Side-chain edits in a nanobody against a helix-turn-helix transcriptional regulator

The target was a helix-turn-helix transcriptional regulator, a type of DNA-binding protein. Its site consisted of helical surfaces and neighbouring loops, which presented a mixture of hydrophobic, polar and charged side chains.

Target sequence: MNIAQKLRAIRQSEGLTQAKFSEISGIALGTLKNYEGGHQDPGIQVVLQVTNAPQFQKYTLWLMTDKTAPEAGQIAPALAHSGPESTESNHSAKRIG

Starting nanobody sequence: QLQLVESGGGLVQPGGSLRLSCEASGFTFHTLLSGWYRQAPGKQRELVAYIHLGGNTNYADSVKGRFTISRDNAKNTVYLQMNSLRPEDTAIYYCAKIELFGSSRMEEYWGKGTPVTVSS

The two are predicted to dock like this:
């Protein structure tokens, strides 16, 4: 995943609209829309803005390295299959990638 | 080319303290994350602590309250102060850094490790 795809995955895992993610992270909404639309690549200042936000600090290691450390509170965003039939079955740790 | 050199490891009794240092040589102006990992014999490498460019720190639950990560940007050096050491802290300790190249490429660099043995 590139940085833009990772930012979208974080936003979606947190259940946030682009507007709310923009508010929490400090990324301008139009800029965020351009990242998720593939029109502009995120730079490192954006990565720092997201990982400085307390709500998203738990994704720092994954965003930068693709690795996790659950015993240190460092996780990946959920990639759970969404939809009615997947609500509790996703606790079975469906892994992708 | 960035190189990381750990020092400060050794043999210590339970309850003792050690201070690990990780000095970076070469040019680094965009270190995003500096951290310490450890690997005990027969175990997977695990995150011990990191310090973010913005100053935020993160610790493994097993070391919270005992270990402190800090940095000296002028010396390009990161420290791990390890207090109240226990036998289960015995491992090879590795320094790692995430470096930015250009505008968006992040690469991970590792030291060779410094052994820490905690035994009576």
């Amino acid at each position: 995943m590139n940085i833009a795809q990772k930012l979208r995955a974080i936003r979606q895992s947190e259940g946030l609209t682009q507007a709310k993610f923009s508010e929490i992270s400090g990324i301008a909404l139009g800029t965020l829309k351009n990242y998720e639309g593939g029109h502009q690549d995120p730079g490192i200042q954006v990565v720092l803005q997201v990982t400085n936000a307390p709500q998203f600090q738990k994704y720092t290691l994954w965003l930068m390295t693709d690795k996790t450390a659950p015993e240190a509170g460092q996780i990946a965003p959920a990639l759970a299959h969404s939809g009615p039939e997947s609500t509790e079955s996703n606790h079975s740790a469906k892994r992708i990638g | 080319q960035l190189q990381l050199v750990e020092s400060g490891g050794g043999l210590v009794q339970p309850g003792g303290s050690l201070r690990l240092s990780c000095e970076a040589s070469g040019f680094t102006f965009h270190t995003l994350l500096s951290g310490w990992y450890r690997q005990a014999p027969g175990k997977q490498r695990e995150l011990v602590a990191y310090i973010h460019l913005g100053g935020n720190t993160n610790y493994a639950d097993s070391v919270k309250g005992r270990f402190t990560i800090s940095r000296d940007n002028a010396k390009n050096t990161v420290y791990l102060q390890m207090n109240s050491l226990r036998p289960e802290d015995t491992a090879i300790y590795y320094c790692a850094k995430i470096e930015l190249f250009g505008s968006s490429r992040m690469e991970e660099y590792w030291g060779k490790g410094t052994p820490v043995t905690v035994s009576s």

Residues are numbered sequentially along each chain, not by an antibody scheme. All structures and outcomes here were predictions, with no affinity measurements behind them.

The nanobody met the site with all three of its binding loops (CDRs) and part of its framework. Each mutant carried one edit to the incumbent, meaning the best design so far, which at first was the starting nanobody.

1. Leu33Val shortened a CDR1 side chain that rested against target Met64. The mutant scored far below the starting design, and no reliable binding arrangement emerged. Valine is also hydrophobic, but it branches nearer the backbone and probably lacked the reach to fill the space beside the methionine.

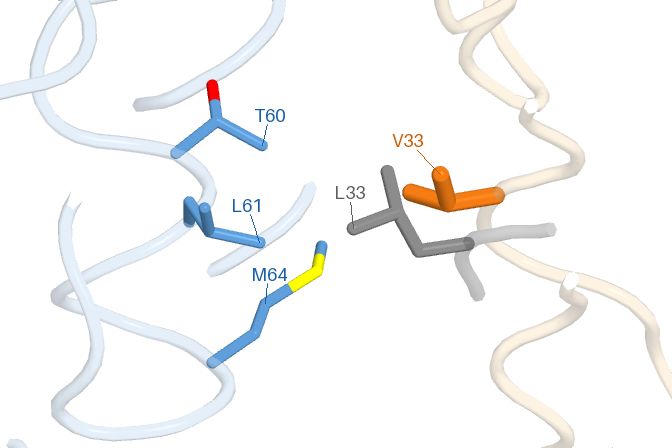
Leu33Val with target Thr60, Leu61 and Met64, showing the old side chain in gray, the new one in orange and target residues in blue. Throughout, dashed lines are the polar contacts of just the one model drawn; the description keeps to bonds found in a majority of the models.

2. Asn56Trp put a large aromatic group in CDR2, where asparagine had only grazed target Thr51, Asn52 and Gln57. The modelled interface improved, and this mutant became the incumbent. The tryptophan hydrogen-bonded to the backbone of target Thr51 and lay against Gln57 and Thr60, while binder Ile98 gained contact with target Met64. An indole likely suited this underused spot because it combines a broad face with a hydrogen-bond donor.

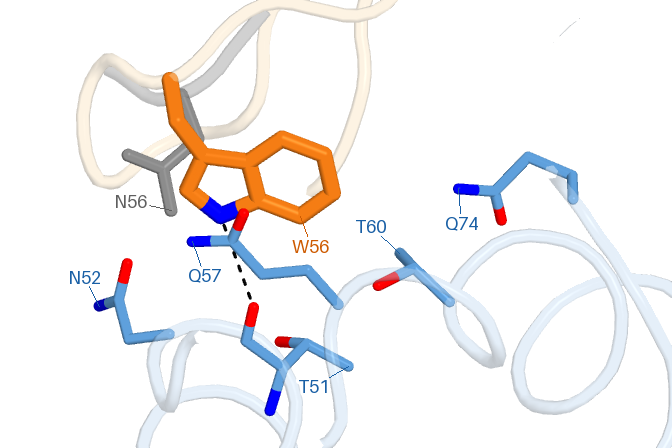
Asn56Trp with target Thr51, Asn52, Gln57, Thr60 and Gln74.

3. Leu100Arg replaced a CDR3 leucine that touched target Ile44 with a long, positively charged residue. By the score it was far inferior to the incumbent. The nanobody could not be placed with confidence, so the arginine's contacts were unknown. A plausible cause was the cost of drawing a charge out of water and setting it against a nonpolar side chain.

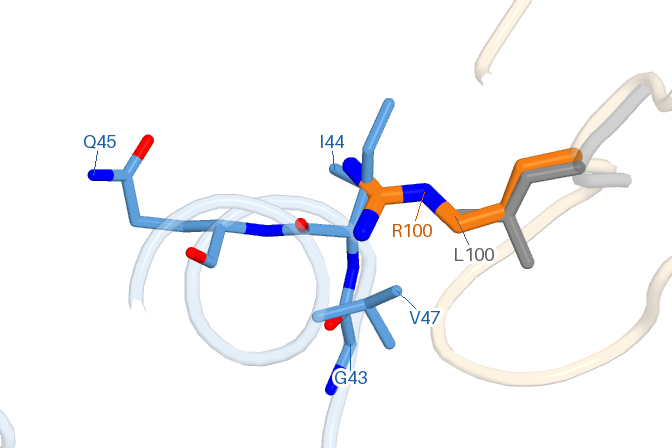
Leu100Arg laid onto the earlier design's pose, with target Gly43, Ile44, Gln45 and Val47.

4. Ser104Ile enlarged a small polar CDR3 residue that lay at the fringe of target Ile3 and Pro42. The modelled interface deteriorated sharply, leaving no dependable picture of the complex. The branched side chain may have crowded the target loop or distorted CDR3, and it also lacked serine's ability to hydrogen-bond.

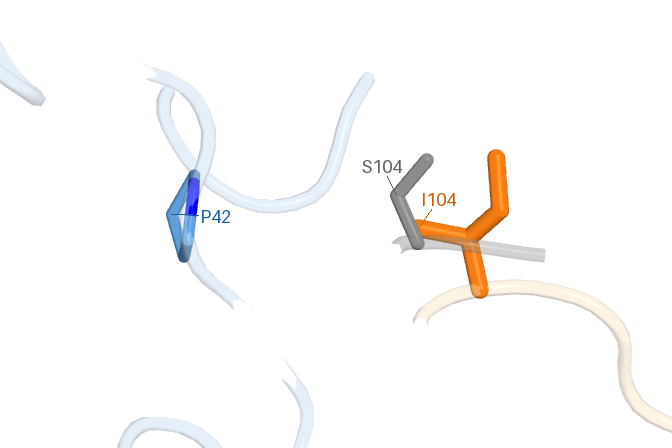
Ser104Ile beside target Pro42.

5. Leu100Phe exchanged the leucine against target Ile44 for an aromatic residue. This mutant scored above the incumbent, so Phe100 was carried forward with Trp56. The ring kept the Ile44 contact and extended over target Gly43. Elsewhere, binder Tyr50 moved against target Leu61 and lost its hydrogen bond and packing with Gln74. Glycine leaves its backbone exposed, and a flat ring probably covered that surface more fully than leucine had.

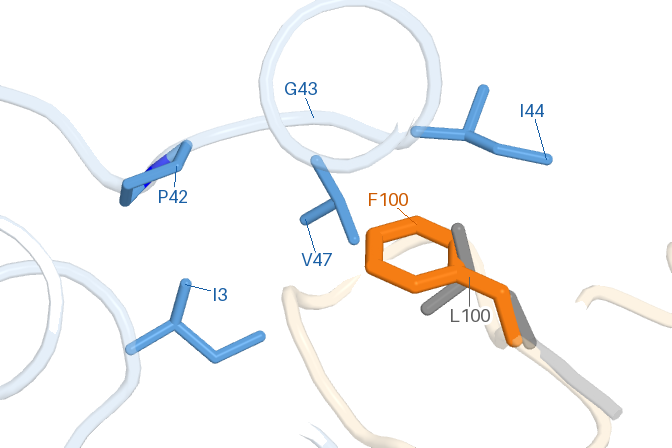
Leu100Phe with target Ile3, Pro42, Gly43, Ile44 and Val47.

6. Gly54Tyr added a bulky side chain to a CDR2 position that made only glancing contact with target Asn52. The result fell far below the incumbent, with no trustworthy placement on the target. There may have been no room for a ring, or the loop may have needed a backbone shape that glycine adopts most easily.

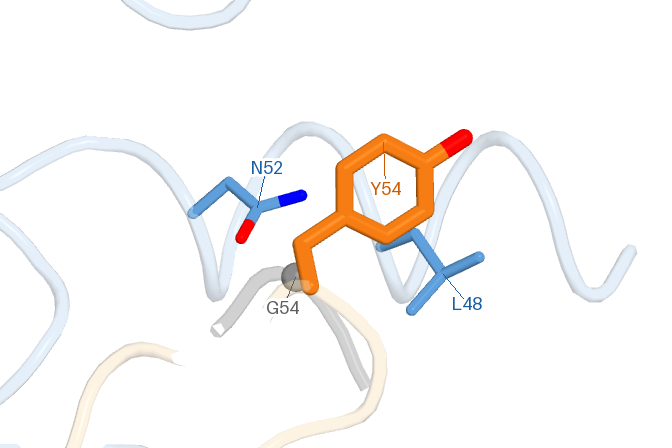
Gly54Tyr laid onto the earlier design's pose, with target Leu48 and Asn52.

7. Leu32Val trimmed a CDR1 residue nestled among target Ile44, Leu48 and Met64. The mutant was greatly inferior by the score, and its binding geometry remained uncertain. Those target residues formed a hydrophobic patch across neighbouring helices, which the shorter valine probably could not span.

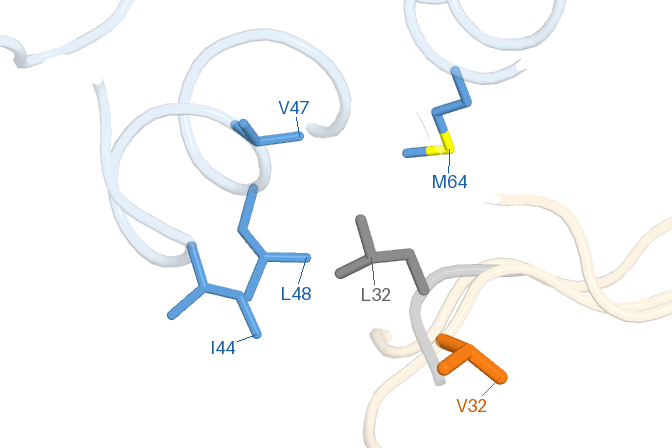
Leu32Val laid onto the earlier design's pose, with target Ile44, Val47, Leu48 and Met64.

8. Glu108Tyr substituted a neutral aromatic residue for the CDR3 glutamate that formed a salt bridge with target Lys67. A large deterioration of the modelled interface followed. Tyrosine leaned on target Thr65, but the salt bridge was gone and binder Ile98 lost contact with target Met64. The ring's packing apparently could not make up for the missing charge pair.

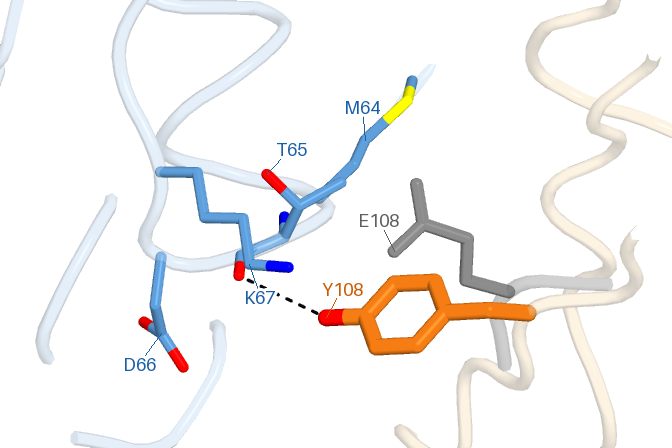
Glu108Tyr with target Met64, Thr65, Asp66 and Lys67.

9. Ser104Val removed the serine hydroxyl, at a position that in this incumbent hydrogen-bonded to the backbone of target Pro42. It scored far below the incumbent and yielded no convincing complex. Valine is smaller than isoleucine yet fared similarly, which suggested that the trouble lay in their shared features: branching beside the backbone and no polar group.

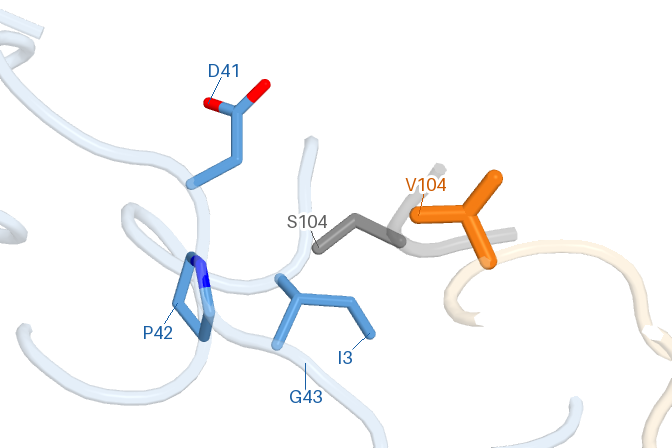
Ser104Val with target Ile3, Asp41, Pro42 and Gly43.

10. Phe100His swapped the ring covering target Gly43 and Ile44 for a smaller, more polar one. The modelled interface deteriorated severely, and the nanobody's position could not be settled. Read alongside leucine, arginine and phenylalanine, this implied that a flat ring was not enough and that the position needed a hydrophobic surface.

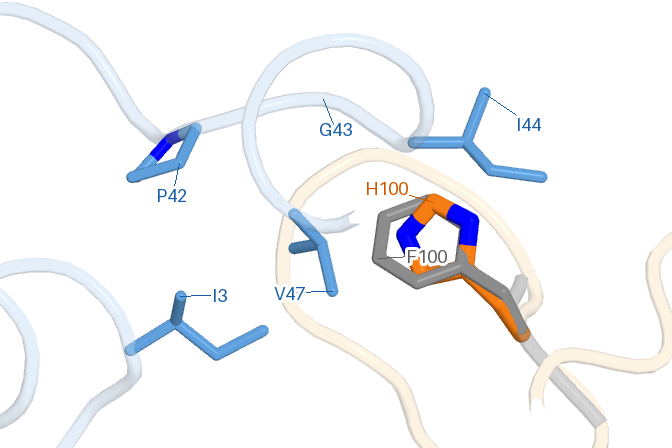
Phe100His laid onto the earlier design's pose, with target Ile3, Pro42, Gly43, Ile44 and Val47.

11. Met106Ile introduced branching into a CDR3 side chain that contacted target Ile3, Val47 and Met64. This mutant proved far inferior by the score. Isoleucine still met Ile3 and Met64 but missed Val47. Binder Leu32 also lost target Leu48, although binder Tyr50 regained its hydrogen bond and packing with target Gln74. Methionine's length and flexibility probably let it fit a recess that isoleucine could not.

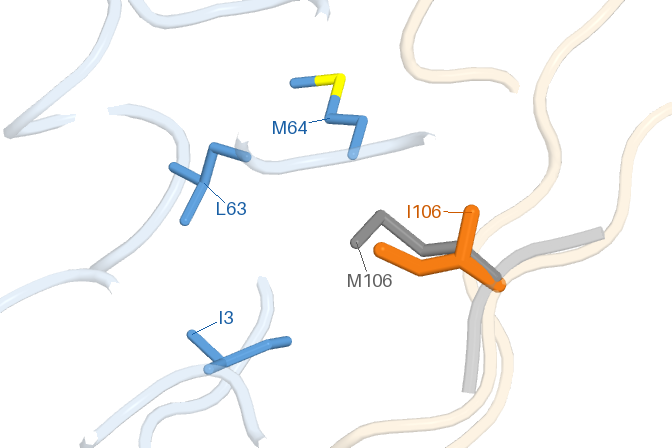
Met106Ile with the old binder laid onto the new pose, beside target Ile3, Leu63 and Met64.

12. Tyr50Arg placed a positive charge in CDR2 where the tyrosine ring lay against target Leu61. It came out far below the incumbent, and no binding mode could be assigned reliably. The likely cost was twofold: a rigid packing surface was removed, and a charge arrived beside a nonpolar target residue.

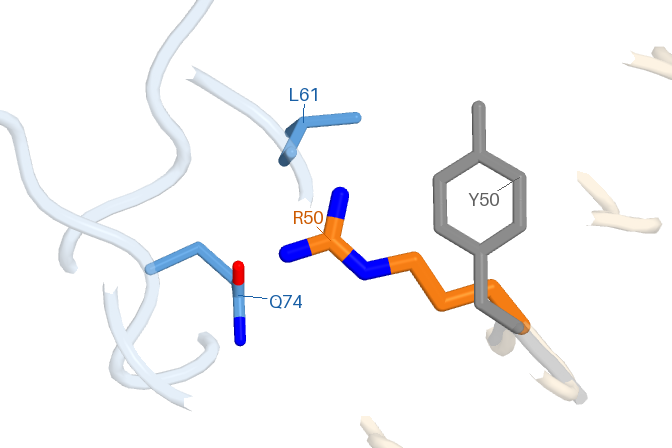
Tyr50Arg laid onto the earlier design's pose, with target Leu61 and Gln74.

13. Trp56Ala cut the indole resting on target Gln57 back to a methyl group. The modelled interface deteriorated greatly. Alanine made no lasting contact with the target, binder Ile98 lost target Met64, and binder Tyr50 shifted from target Leu61 to Thr60 and Gln74. Since asparagine had also ranked below tryptophan, this position appeared to reward a side chain large enough to lie across the target surface.

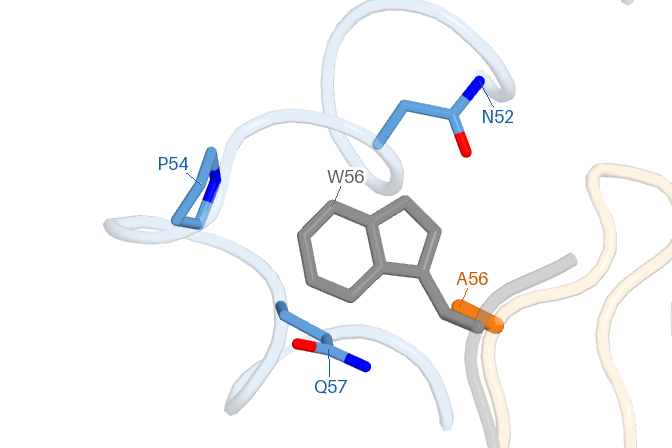
Trp56Ala with target Asn52, Pro54 and Gln57.

14. Leu33Thr brought a short, hydroxyl-bearing residue to the CDR1 position that now touched both Thr60 and Met64 of the target. The mutant was inferior by a wide margin, with no credible docked arrangement. Threonine has much the same shape as valine, so both results pointed to insufficient reach, perhaps compounded here by polarity.

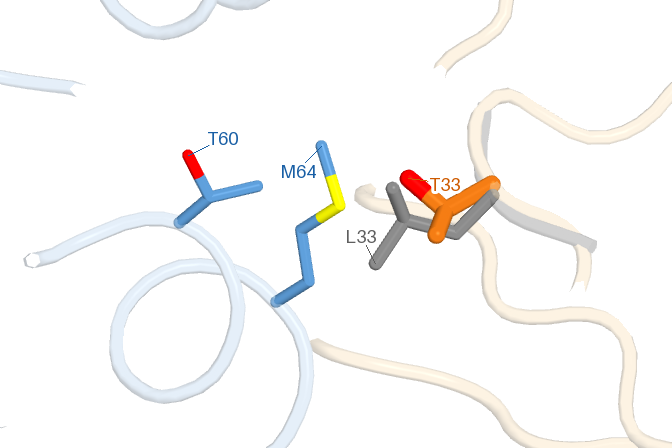
Leu33Thr laid onto the earlier design's pose, with target Thr60 and Met64.

15. Leu32Asp put a carboxylate in place of the leucine contacting target Ile44, Leu48 and Met64. It scored far below the incumbent, and the prediction left the complex unresolved. Aspartate probably sacrificed hydrophobic packing while bringing a charge to a patch that offered it no partner.

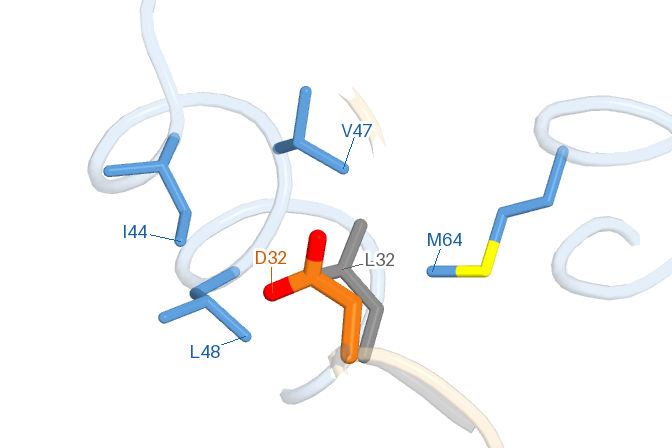
Leu32Asp laid onto the earlier design's pose, with target Ile44, Val47, Leu48 and Met64.

16. Tyr50Phe removed just the hydroxyl from the CDR2 ring next to target Leu61. The mutant was superior by the score and became the incumbent, adding Phe50 to Trp56 and Phe100. The ring now lay against target Gln74 instead of Leu61. The hydroxyl had made no hydrogen bond to the target in the preceding incumbent, so removing it may have spared the cost of partly burying an unpaired polar group.

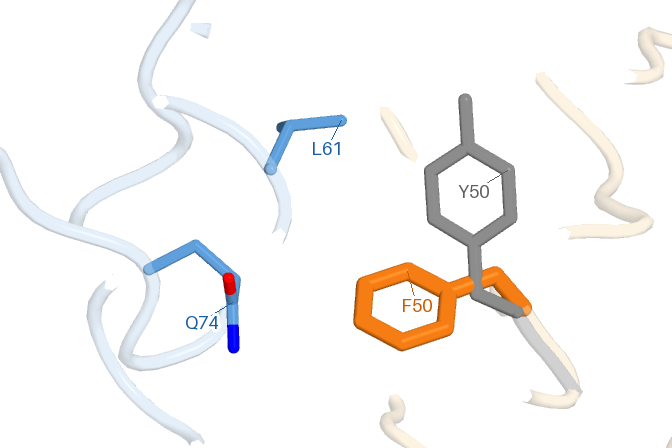
Tyr50Phe with target Leu61 and Gln74.

17. Tyr59His changed a CDR2 residue that only brushed target Ala72. The mutant scored about level with the incumbent, which was retained with its tyrosine. Histidine made the same marginal contact, suggesting that neither ring contributed much to the interface.

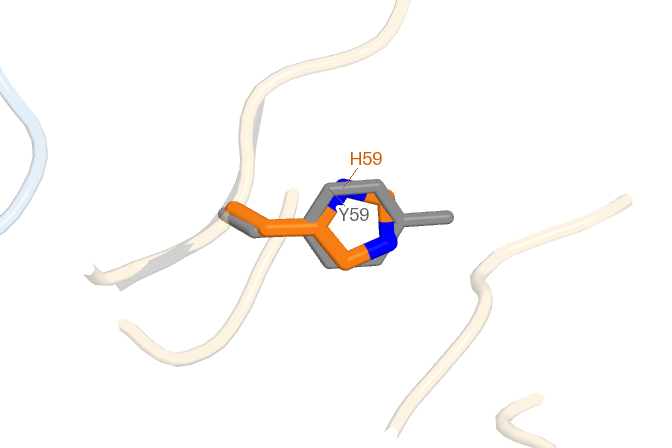
Tyr59His, with no target residue near enough to be drawn.

18. His52Leu made a CDR2 position nonpolar where histidine had hydrogen-bonded to target Thr51 and Asn52 and pressed against Thr51. The modelled interface deteriorated, and the edit was not kept. Leucine touched target Thr60 instead, as did binder Phe50, while binder Leu33 and Trp56 lost that residue. Trp56 also lost its bond to the target Thr51 backbone. Histidine's polar contacts therefore seemed to help hold its neighbours in position.

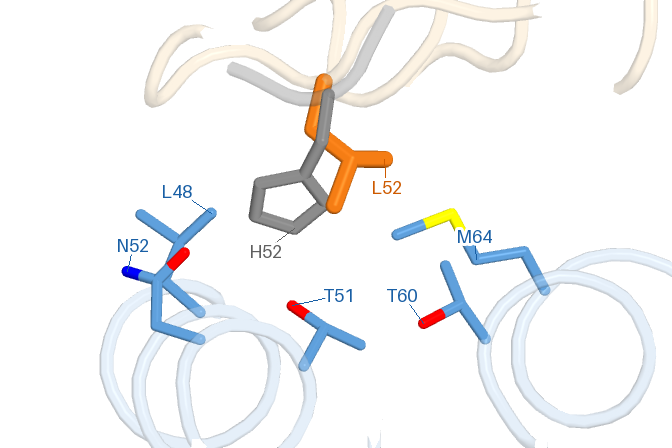
His52Leu with target Leu48, Thr51, Asn52, Thr60 and Met64.

The best design overall was Tyr50Phe + Asn56Trp + Leu100Phe. It scored far above the starting nanobody, and its interface was predicted with confidence.

Final sequence: QLQLVESGGGLVQPGGSLRLSCEASGFTFHTLLSGWYRQAPGKQRELVAFIHLGGWTNYADSVKGRFTISRDNAKNTVYLQMNSLRPEDTAIYYCAKIEFFGSSRMEEYWGKGTPVTVSS

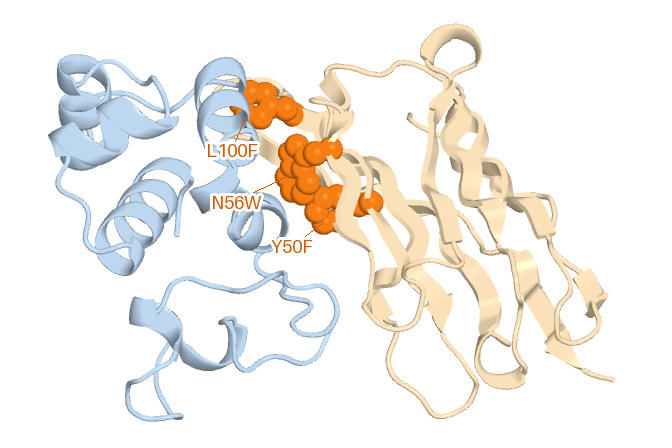
The whole final complex, with the target in pale blue, the binder in pale orange and the side chains that differ from the start as orange spheres.

Against this target, the predictions favored a binder that covered the hydrophobic surface around Ile3, Ile44, Val47, Leu48 and Met64 with nonpolar side chains of sufficient reach. On the nanobody, that meant leucines at positions 32 and 33, a flexible methionine at 106 and a phenylalanine at 100. Shorter residues branching near the backbone fared badly at 32, 33 and 106, as did charged or polar replacements at 32 and 100.

Around that surface, the predictions favored specific polar partners: binder His52 for target Thr51 and Asn52, binder Ser104 for the target Pro42 backbone, and binder Glu108 for target Lys67. Replacing any of these with a more hydrophobic residue lowered the ranking. In CDR2, the preferred combination was a large aromatic hydrogen-bond donor at 56, a nonpolar ring rather than a charge at 50, and glycine rather than a bulky ring at 54, while position 59 tolerated either tyrosine or histidine.